# Reading an antibody interface, edit by edit

The starting design is an antibody Fv that sits against a helix near the C-terminal end of its target, a Paenibacillus sequence annotated as protein-glutamate O-methyltransferase and possibly just one domain of it.

Target: MVYSSEYMTTKNLEILIADDNDINRYVLMEMLRKLGHKVKGARHGKEAVQLAAQHSYDMIFMDLRMPELGGIEAVQQIRSAISENEKQPYIIACSTDLLNVDLLSESKMNAYISKPLRKRVIEEALSDWEDLR

Starting design: VH: QVQLVQSGAEVKKPGASVKVSCKASGYNFTKHSMHWVRQAPGQGLEWMGRINPKSGVTKYAPRLQDRVTMTRDTSTSTVYMELSSLRSEDTAVYYCARMKQRERSYWGQGTTVTVSS VL: DVVMTQSPLSLPVTLGQPASISCKSSQSLQRFGGFNGLNWFQQRPGQSPRRLIYEASKRDSGVPDRFSGSGSGTDFTLKISRVEAEDVGVYYCMQLLVFPITFGQGTRLEIK

Here is the predicted structure of the unmutated complex.
Amino acid sequence: MVYSSEYMTTKNLEILIADDNDINRYVLMEMLRKLGHKVKGARHGKEAVQLAAQHSYDMIFMDLRMPELGGIEAVQQIRSAISENEKQPYIIACSTDLLNVDLLSESKMNAYISKPLRKRVIEEALSDWEDLR
Amino acid sequence: QVQLVQSGAEVKKPGASVKVSCKASGYNFTKHSMHWVRQAPGQGLEWMGRINPKSGVTKYAPRLQDRVTMTRDTSTSTVYMELSSLRSEDTAVYYCARMKQRERSYWGQGTTVTVSS
Amino acid sequence: DVVMTQSPLSLPVTLGQPASISCKSSQSLQRFGGFNGLNWFQQRPGQSPRRLIYEASKRDSGVPDRFSGSGSGTDFTLKISRVEAEDVGVYYCMQLLVFPITFGQGTRLEIK
């Protein structure tokens, strides 16, 4: 076999990035686009919920502190709008605060990463997603 | 077929370092993470960390992160695990493993590292 | 860290009889979207571990159908419907859901 179908299906993700800071959002979007992914941005939690209702994303980077609707509440709304037997996005919380693992399981998120979102942090998160999926 | 071949057994004194190699063949080396797992005599399995061979990005078990370093050489399809400041409790068999949820797992043959004074 | 607890730790079985091993996790291994991080490994004497089951219930390639996995949430079971001599070894559950990856203590299966 020259290549695997599993490899080909994981290369081009559809990713939503929700962060109210324009620079943070732009930098992360450009990093992920350079890695070959299709990326859409949301400026606040309410926009993230609206976009996730309109499109099935593979992955969402969700800033926890945003105007209109915070990241935790946005995740809850996104999860409740998708039935448990339908495809769910892999949701990564982005925070300047240190969160413990127990809060992760209670928040309906799959992972969290600490700001600032440097290239190494993003590559690590993607590697974790590959290993765990 | 996929093979992971590890370097030979080592005997070390406390305070030294050990570097174990794992040469991969039979698949595209850069497309799969490599994990390291160790097993002390008569004990269970302990995950040590993982390296992504394409990017070189690593993640280490928190208990070991100050002492473990994982590297790779893509030209030889080889991953290395180095453990420093060895203690007698580091005596174990060290395995490299290609593990992924929805793909077959493969393990190296193991490398015995003995730390004794 | 997610603590994985196996029982029994020692399991003597008569050839041809069924065997059952329990694994409990300190947190749910279920995630939205059907992700399940529970794996079962077999380690025969003197050999490297070999994966038997992934996603709690799916057999890995080349694993005999006498091995089955079940369970969800925090409670999981590995069953061997009819134990053969080659099944002697130590069995580990492992969670592949959150880092660090963690294993159960192991269950030693023996023929009595």
């Amino acid at each position: 076999m020259v290549y695997s179908s599993e490899y080909m299906t994981t290369k081009n993700l559809e990713i939503l990035i929700a962060d109210d800071n324009d620079i943070n959002r732009y930098v992360l979007m450009e990093m992920l686009r350079k890695l070959g992914h299709k990326v859409k941005g949301a400026r606040h939690g309410k926009e993230a919920v609206q976009l996730a209702a309109q499109h099935s994303y593979d992955m969402i980077f969700m800033d926890l502190r945003m105007p209109e609707l915070g990241g935790i509440e946005a995740v809850q709304q996104i999860r409740s709008a998708i039935s448990e037997n339908e495809k769910q996005p892999y949701i990564i919380a982005c925070s300047t605060d240190l969160l413990n693992v127990d809060l992760l399981s209670e928040s309906k998120m799959n992972a969290y990463i600490s700001k600032p979102l440097r290239k190494r942090v993003i590559e690590e998160a993607l590697s974790d997603w590959e290993d765990l999926r | 077929q996929v093979q992971l071949v590890q370097s030979g057994a080592e005997v070390k004194k406390p305070g030294a370092s050990v570097k174990v190699s794992c040469k991969a063949s039979g698949y595209n080396f850069t497309k799969h993470s490599m994990h390291w797992v160790r097993q002390a005599p008569g004990q269970g399995l302990e995950w040590m960390g993982r390296i992504n061979p394409k990017s070189g990005v690593t993640k280490y078990a928190p208990r070991l992160q100050d002492r473990v370093t994982m590297t790779r050489d893509t030209s030889t399809s080889t991953v290395y695990m180095e453990l420093s400041s060895l203690r007698s409790e580091d005596t174990a068999v060290y395995y490299c493993a290609r593990m992924k949820q929805r793909e077959r797992s493969y393990w190296g043959q193991g490398t015995t590292v003995t730390v004794s004074s | 860290d997610v603590v994985m607890t196996q029982s029994p730790l020692s399991l003597p079985v008569t050839l041809g009889q069924p065997a059952s091993i329990s694994c409990k996790s300190s947190q749910s291994l279920q995630r939205f979207g059907g992700f399940n991080g529970l794996n079962w490994f077999q380690q025969r004497p003197g050999q490297s571990p070999r994966r038997l089951i992934y996603e709690a219930s799916k057999r890995d390639s080349g694993v005999p159908d006498r091995f089955s996995g079940s369970g969800s949430g925090t409670d999981f079971t590995l069953k061997i419907s009819r134990v053969e001599a080659e099944d002697v070894g130590v069995y580990y559950c492992m969670q592949l859901l959150v880092f660090p990856i963690t294993f159960g203590q192991g269950t030693r299966l023996e023929i009595k």

Every structure and binding change here is a computational prediction, not an observation. H: and L: mark the binder's heavy and light chains, and target residues have no prefix. Numbering runs sequentially along each chain.

H:R50 forms salt bridges with D128 and D131, and H:K59 with E124 and D128. H:S33 hydrogen-bonds to D131 and H:N52 to S127, while H:V57 rests against E123 and E124. L:L96 and L:F99 meet L132. Beyond the helix, H:Q101 touches R133, H:K31 touches Y7, and L:F32 lies against R79, Q88 and K108.

Each design is built on, and compared with, the best so far, called the template.

## 1. H:R50H

Q: Is H:R50H, in CDR-H2, deleterious to binding of the target?

A: Yes, it is predicted to be strongly deleterious. The arginine pairs with D128 and D131, whereas the histidine design cannot be placed reliably on the target. Histidine is shorter and mostly uncharged, so it probably cannot sustain those salt bridges.

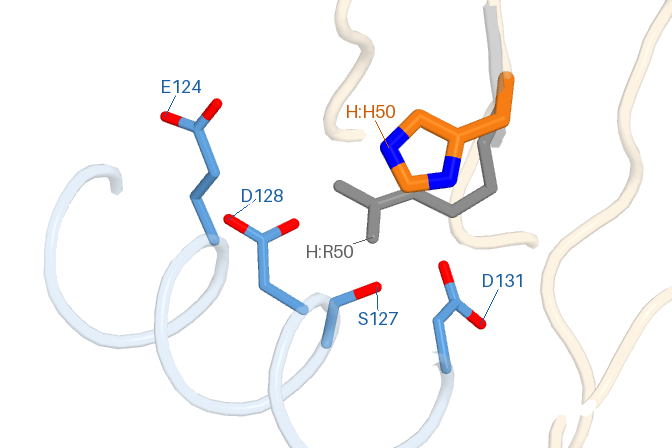
H:R50H near E124, S127, D128 and D131, with the old side chain gray, the new one orange and target residues blue. Throughout, dashed lines are the polar contacts of just the one model drawn; a bond that most other predictions lack is treated as absent in the text.

## 2. L:L96R

Q: Which label fits L:L96R, in CDR-L3: beneficial, detrimental or neutral?

A: Neutral, by prediction. Leucine's contact with L132 gives way to a hydrogen bond to the D131 backbone, and H:Q101 gains one to the L132 backbone. The exchange seems to break even, and the template stands.

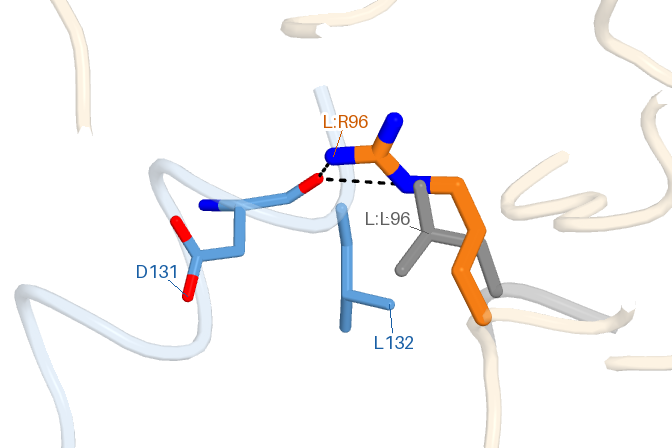
L:L96R beside D131 and L132.

## 3. H:R50K

Q: What happens to binding when the binder carries H:R50K?

A: Predicted binding stays level. Lysine keeps the salt bridges with D128 and D131. The binder shifts, and H:S33 replaces H:N52 in hydrogen-bonding to S127. Set beside histidine, this suggests that a long, positive side chain is what matters. The template retains arginine.

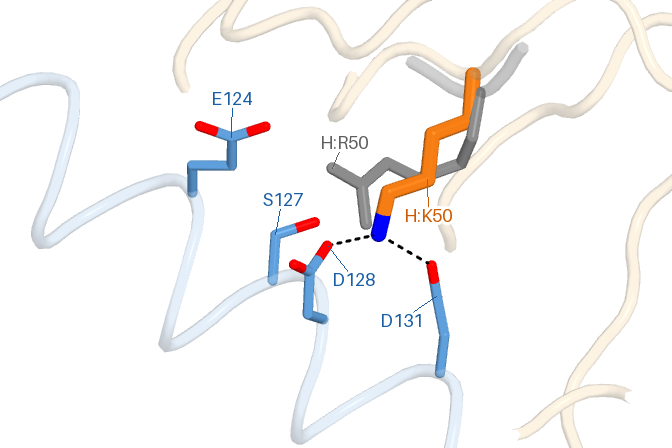
H:R50K with E124, S127, D128 and D131.

## 4. H:K54R

Q: Is H:K54R, in CDR-H2, deleterious to binding?

A: No, it is computed to be neutral. The lysine has no lasting target contact, while arginine forms a salt bridge with E130. That pairing may only just repay the cost of shedding water and fixing a flexible side chain. The edit is not kept.

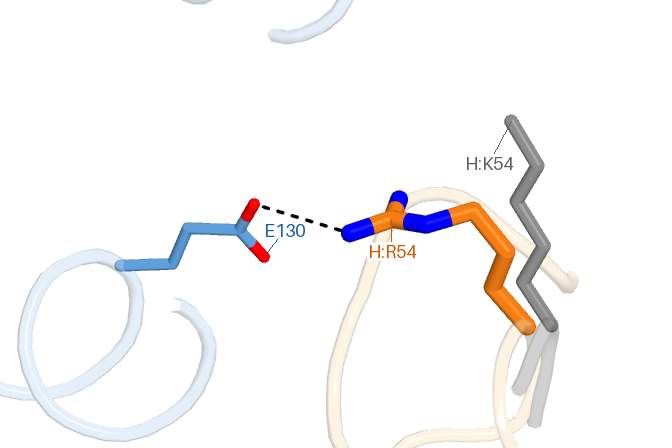
H:K54R and the target's E130.

## 5. L:R31N

Q: Is L:R31N, in CDR-L1, beneficial, detrimental or neutral?

A: Neutral in the model. Arginine grazes M109 and N110, and asparagine grazes only N110, so there seems little to lose. H:R50 gains a hydrogen bond to S127, but the template does not change.

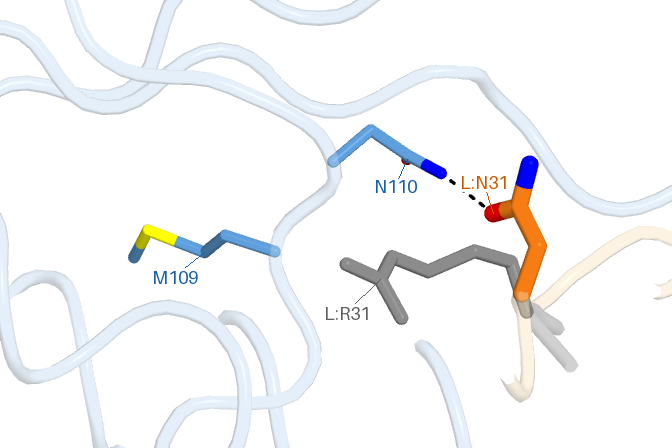
L:R31N near M109 and N110.

## 6. H:R50Y and L:R31H

Q: What happens to binding with H:R50Y and L:R31H together?

A: Predicted binding deteriorates sharply, and no dependable bound arrangement emerges. Neither edit is tested alone. Still, L:R31 is peripheral and tolerates asparagine, while tyrosine removes the charge facing D128 and D131, making H:R50Y the likelier cause. Both are dropped.

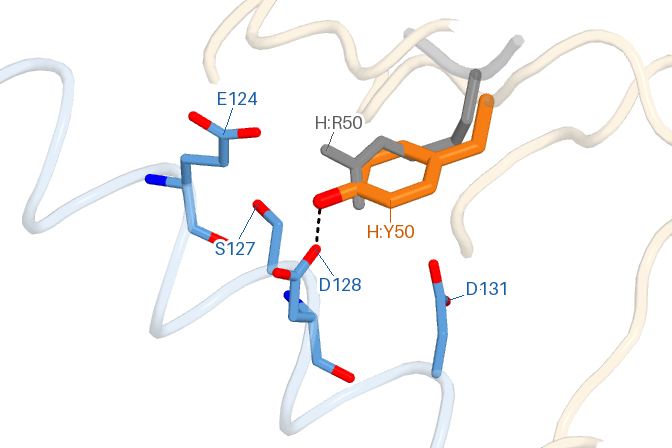
H:R50Y with E124, S127, D128 and D131.

## 7. H:K59F

Q: Is H:K59F, in CDR-H2, deleterious to binding?

A: Yes, severely so in the prediction. Lysine lies along E124 and pairs with both E124 and D128. With phenylalanine, the binder's placement becomes uncertain, plausibly because a bulky, uncharged ring cannot satisfy those carboxylates. The starting design remains the template.

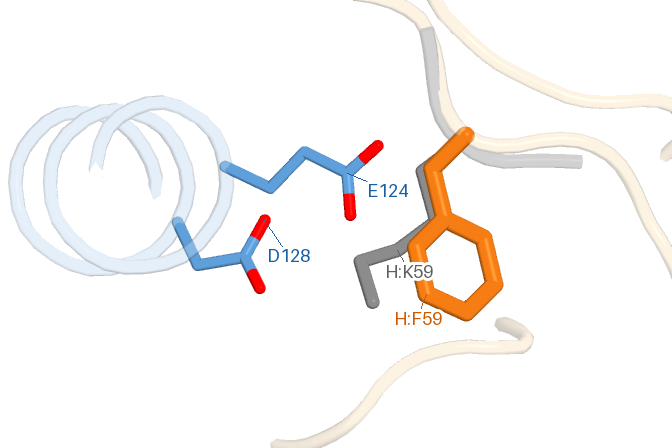
H:K59F beside E124 and D128.

## 8. H:K100R and H:R104P

Q: Choose one label for the CDR-H3 pair H:K100R and H:R104P: beneficial, detrimental or neutral.

A: Beneficial, as modelled. Where lysine only brushes E130 and D131, H:R100 settles against them and hydrogen-bonds to the E130 backbone, despite approaching the positive R133. H:P104 meets Y3, whereas the arginine it replaces has no stable partner. The binder shifts, bringing H:V57 onto R120 and taking H:Q101 off R133.

A closer-fitting loop may explain the gain, though the credit cannot be divided between the edits. Both enter the template.

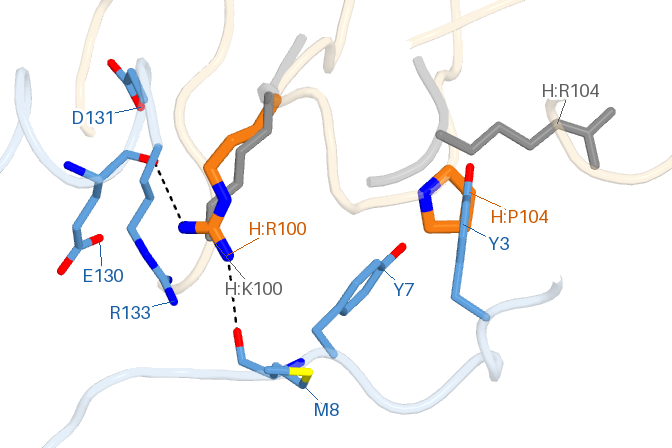
H:K100R and H:R104P with Y3, Y7, M8, E130, D131 and R133.

## 9. H:S33N

Q: What happens to binding when CDR-H1 carries H:S33N?

A: Predicted binding improves. Asparagine preserves serine's hydrogen bond to D131 and adds one to the S127 backbone. As the binder resettles, H:H35 bonds to D131 and H:R50 presses against S127 and D128, while H:V57 leaves R120 and L:L96 loosens from L132. The longer amide side chain appears to knit the polar network together. This design becomes the template.

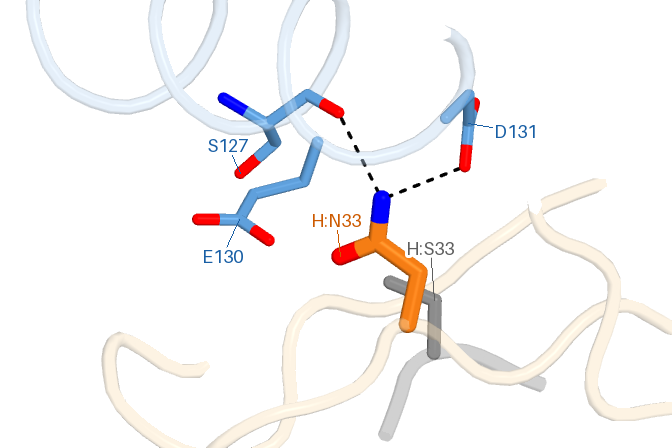
H:S33N near S127, E130 and D131.

## 10. L:R31Q

Q: Is L:R31Q deleterious to binding?

A: No, the prediction is neutral. In this template the arginine rests on S105. Glutamine instead lies against N110, hydrogen-bonding to its side chain and backbone. These bonds may simply replace ones with water, and arginine stays.

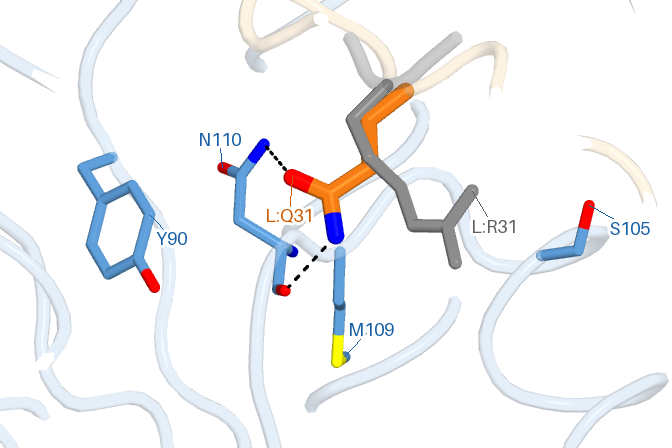
L:R31Q among Y90, S105, M109 and N110.

## 11. H:R100Y

Q: Which label suits H:R100Y, in CDR-H3: beneficial, detrimental or neutral?

A: Neutral, as computed. Tyrosine gives up arginine's salt bridge and backbone hydrogen bond with E130, but spreads across E130, D131 and R133. It also removes the like charge near R133, which now pairs with H:E103. Gains and losses seem to cancel, so the template keeps H:R100.

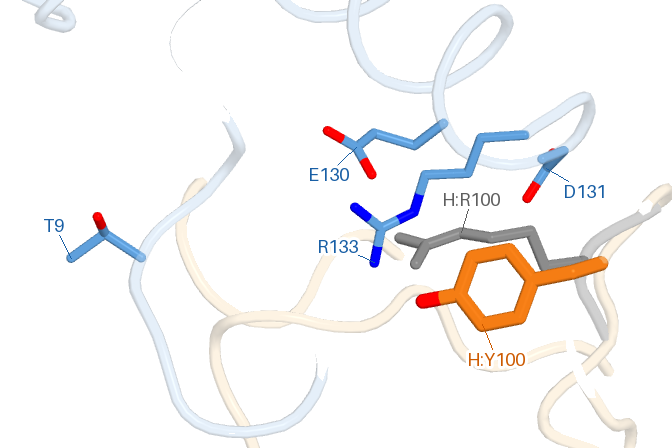
H:R100Y with T9, E130, D131 and R133.

## 12. H:Y27H

Q: How does binding respond to H:Y27H, in CDR-H1?

A: It is expected to stay level. Neither ring holds a consistent target contact. In the other chain, L:F35 meets P89 and L:L96 returns to L132, while L:F32 leaves Q88. The contacts do not explain these distant changes, and the edit is left out.

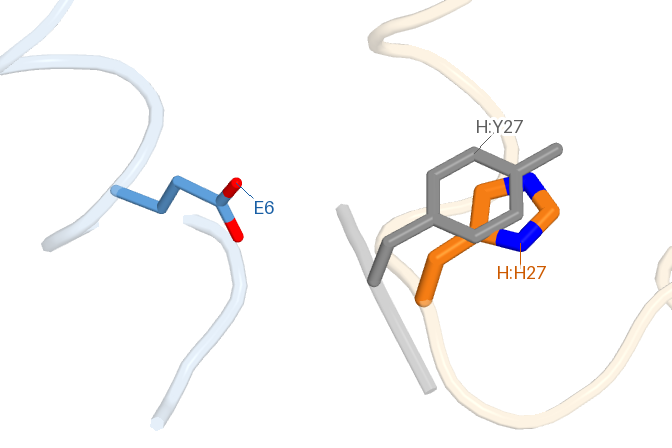
H:Y27H and the target's E6.

## 13. H:N28L

Q: Is H:N28L, also in CDR-H1, deleterious to binding?

A: No, it is modelled as neutral. Asparagine has no regular partner on the target, and leucine merely skims E6, probably burying too little surface to matter. The template is unchanged.

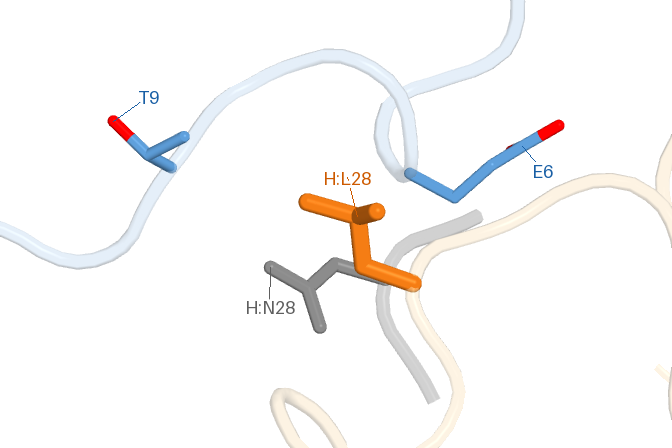
H:N28L near E6 and T9.

## 14. H:N28T and L:L96M

Q: Choose one label for H:N28T with L:L96M: beneficial, detrimental or neutral.

A: The predicted label is neutral. H:T28 makes only glancing contact with E6 and Y7. L:M96 lies against D131, where the template's leucine just brushes D131 and L132. These modest contacts apparently add little, and neither edit is carried forward.

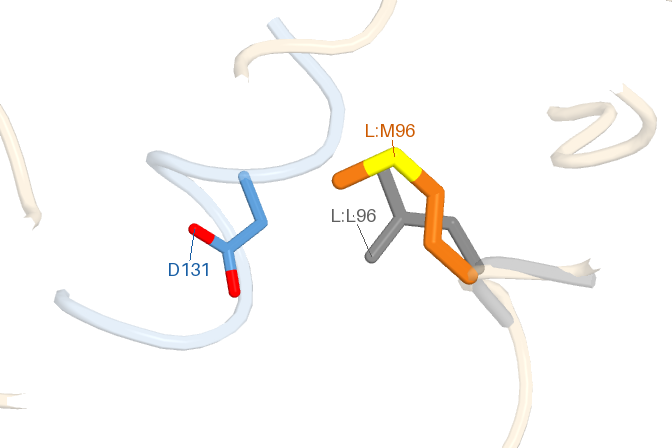
L:L96M beside D131.

## 15. H:E103A

Q: What happens to binding when CDR-H3 carries H:E103A?

A: Predicted binding improves. Glutamate scarcely reaches T9 and alanine has no lasting contact, so the effect looks indirect. H:R100 loses its salt bridge and backbone hydrogen bond with E130, but nestles against E130 and D131 and bonds to the R133 backbone. Removing a negative charge near an acidic helix may help, or the smaller side chain may let the loop settle. The edit joins the template.

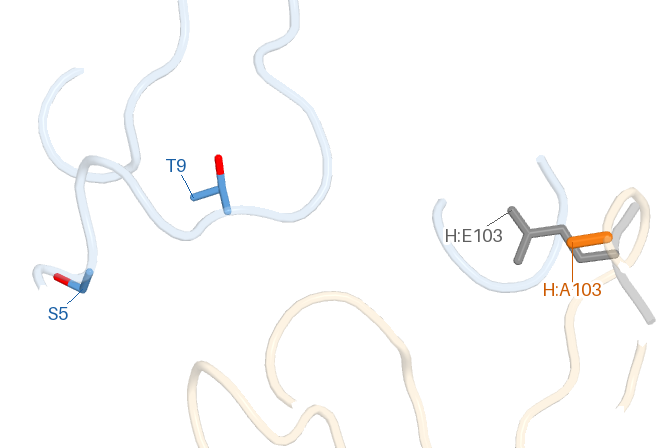
H:E103A with S5 and T9.

## What this target wants

The best design carries H:S33N, H:K100R, H:E103A and H:R104P. It is predicted to bind far better than the start, and its interface is modelled with confidence.

Final design: VH: QVQLVQSGAEVKKPGASVKVSCKASGYNFTKHNMHWVRQAPGQGLEWMGRINPKSGVTKYAPRLQDRVTMTRDTSTSTVYMELSSLRSEDTAVYYCARMRQRAPSYWGQGTTVTVSS VL: DVVMTQSPLSLPVTLGQPASISCKSSQSLQRFGGFNGLNWFQQRPGQSPRRLIYEASKRDSGVPDRFSGSGSGTDFTLKISRVEAEDVGVYYCMQLLVFPITFGQGTRLEIK

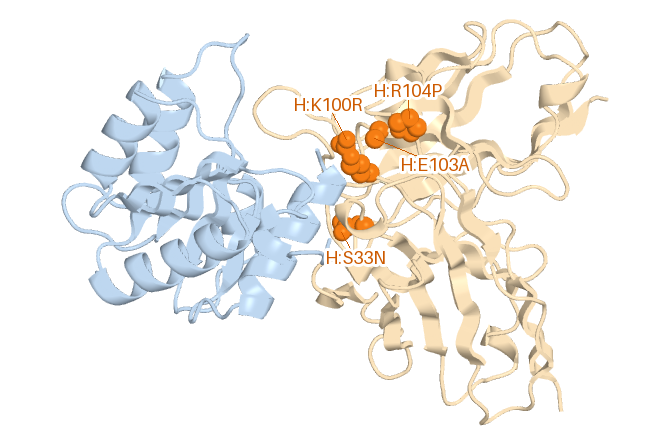
The final complex, with the target pale blue, the binder pale orange and the side chains that differ from the start as orange spheres.

Above all, the predictions favor long, positive side chains facing E124, D128 and D131: arginine or lysine at H:50, and lysine at H:59. Around these they favor hydrogen-bonding partners for S127 and D131, with asparagine preferred to serine at H:33, alongside H:H35 and H:N52.

In CDR-H3, the favored combination is H:R100, H:A103 and H:P104, with the backbones of H:Q101 and H:R102 bonding to those of D131 and R133. Tyrosine does about as well at H:100, though it is tested only with H:E103 present. H:V57, L:F32 and L:F99 supply nonpolar packing, but their alternatives are unexplored.

The predictions argue against trading the central positive charges for uncharged rings. They also show little reward for the edits tried at H:27, H:28, H:54, L:31 and L:96, even when a new hydrogen bond or salt bridge appears.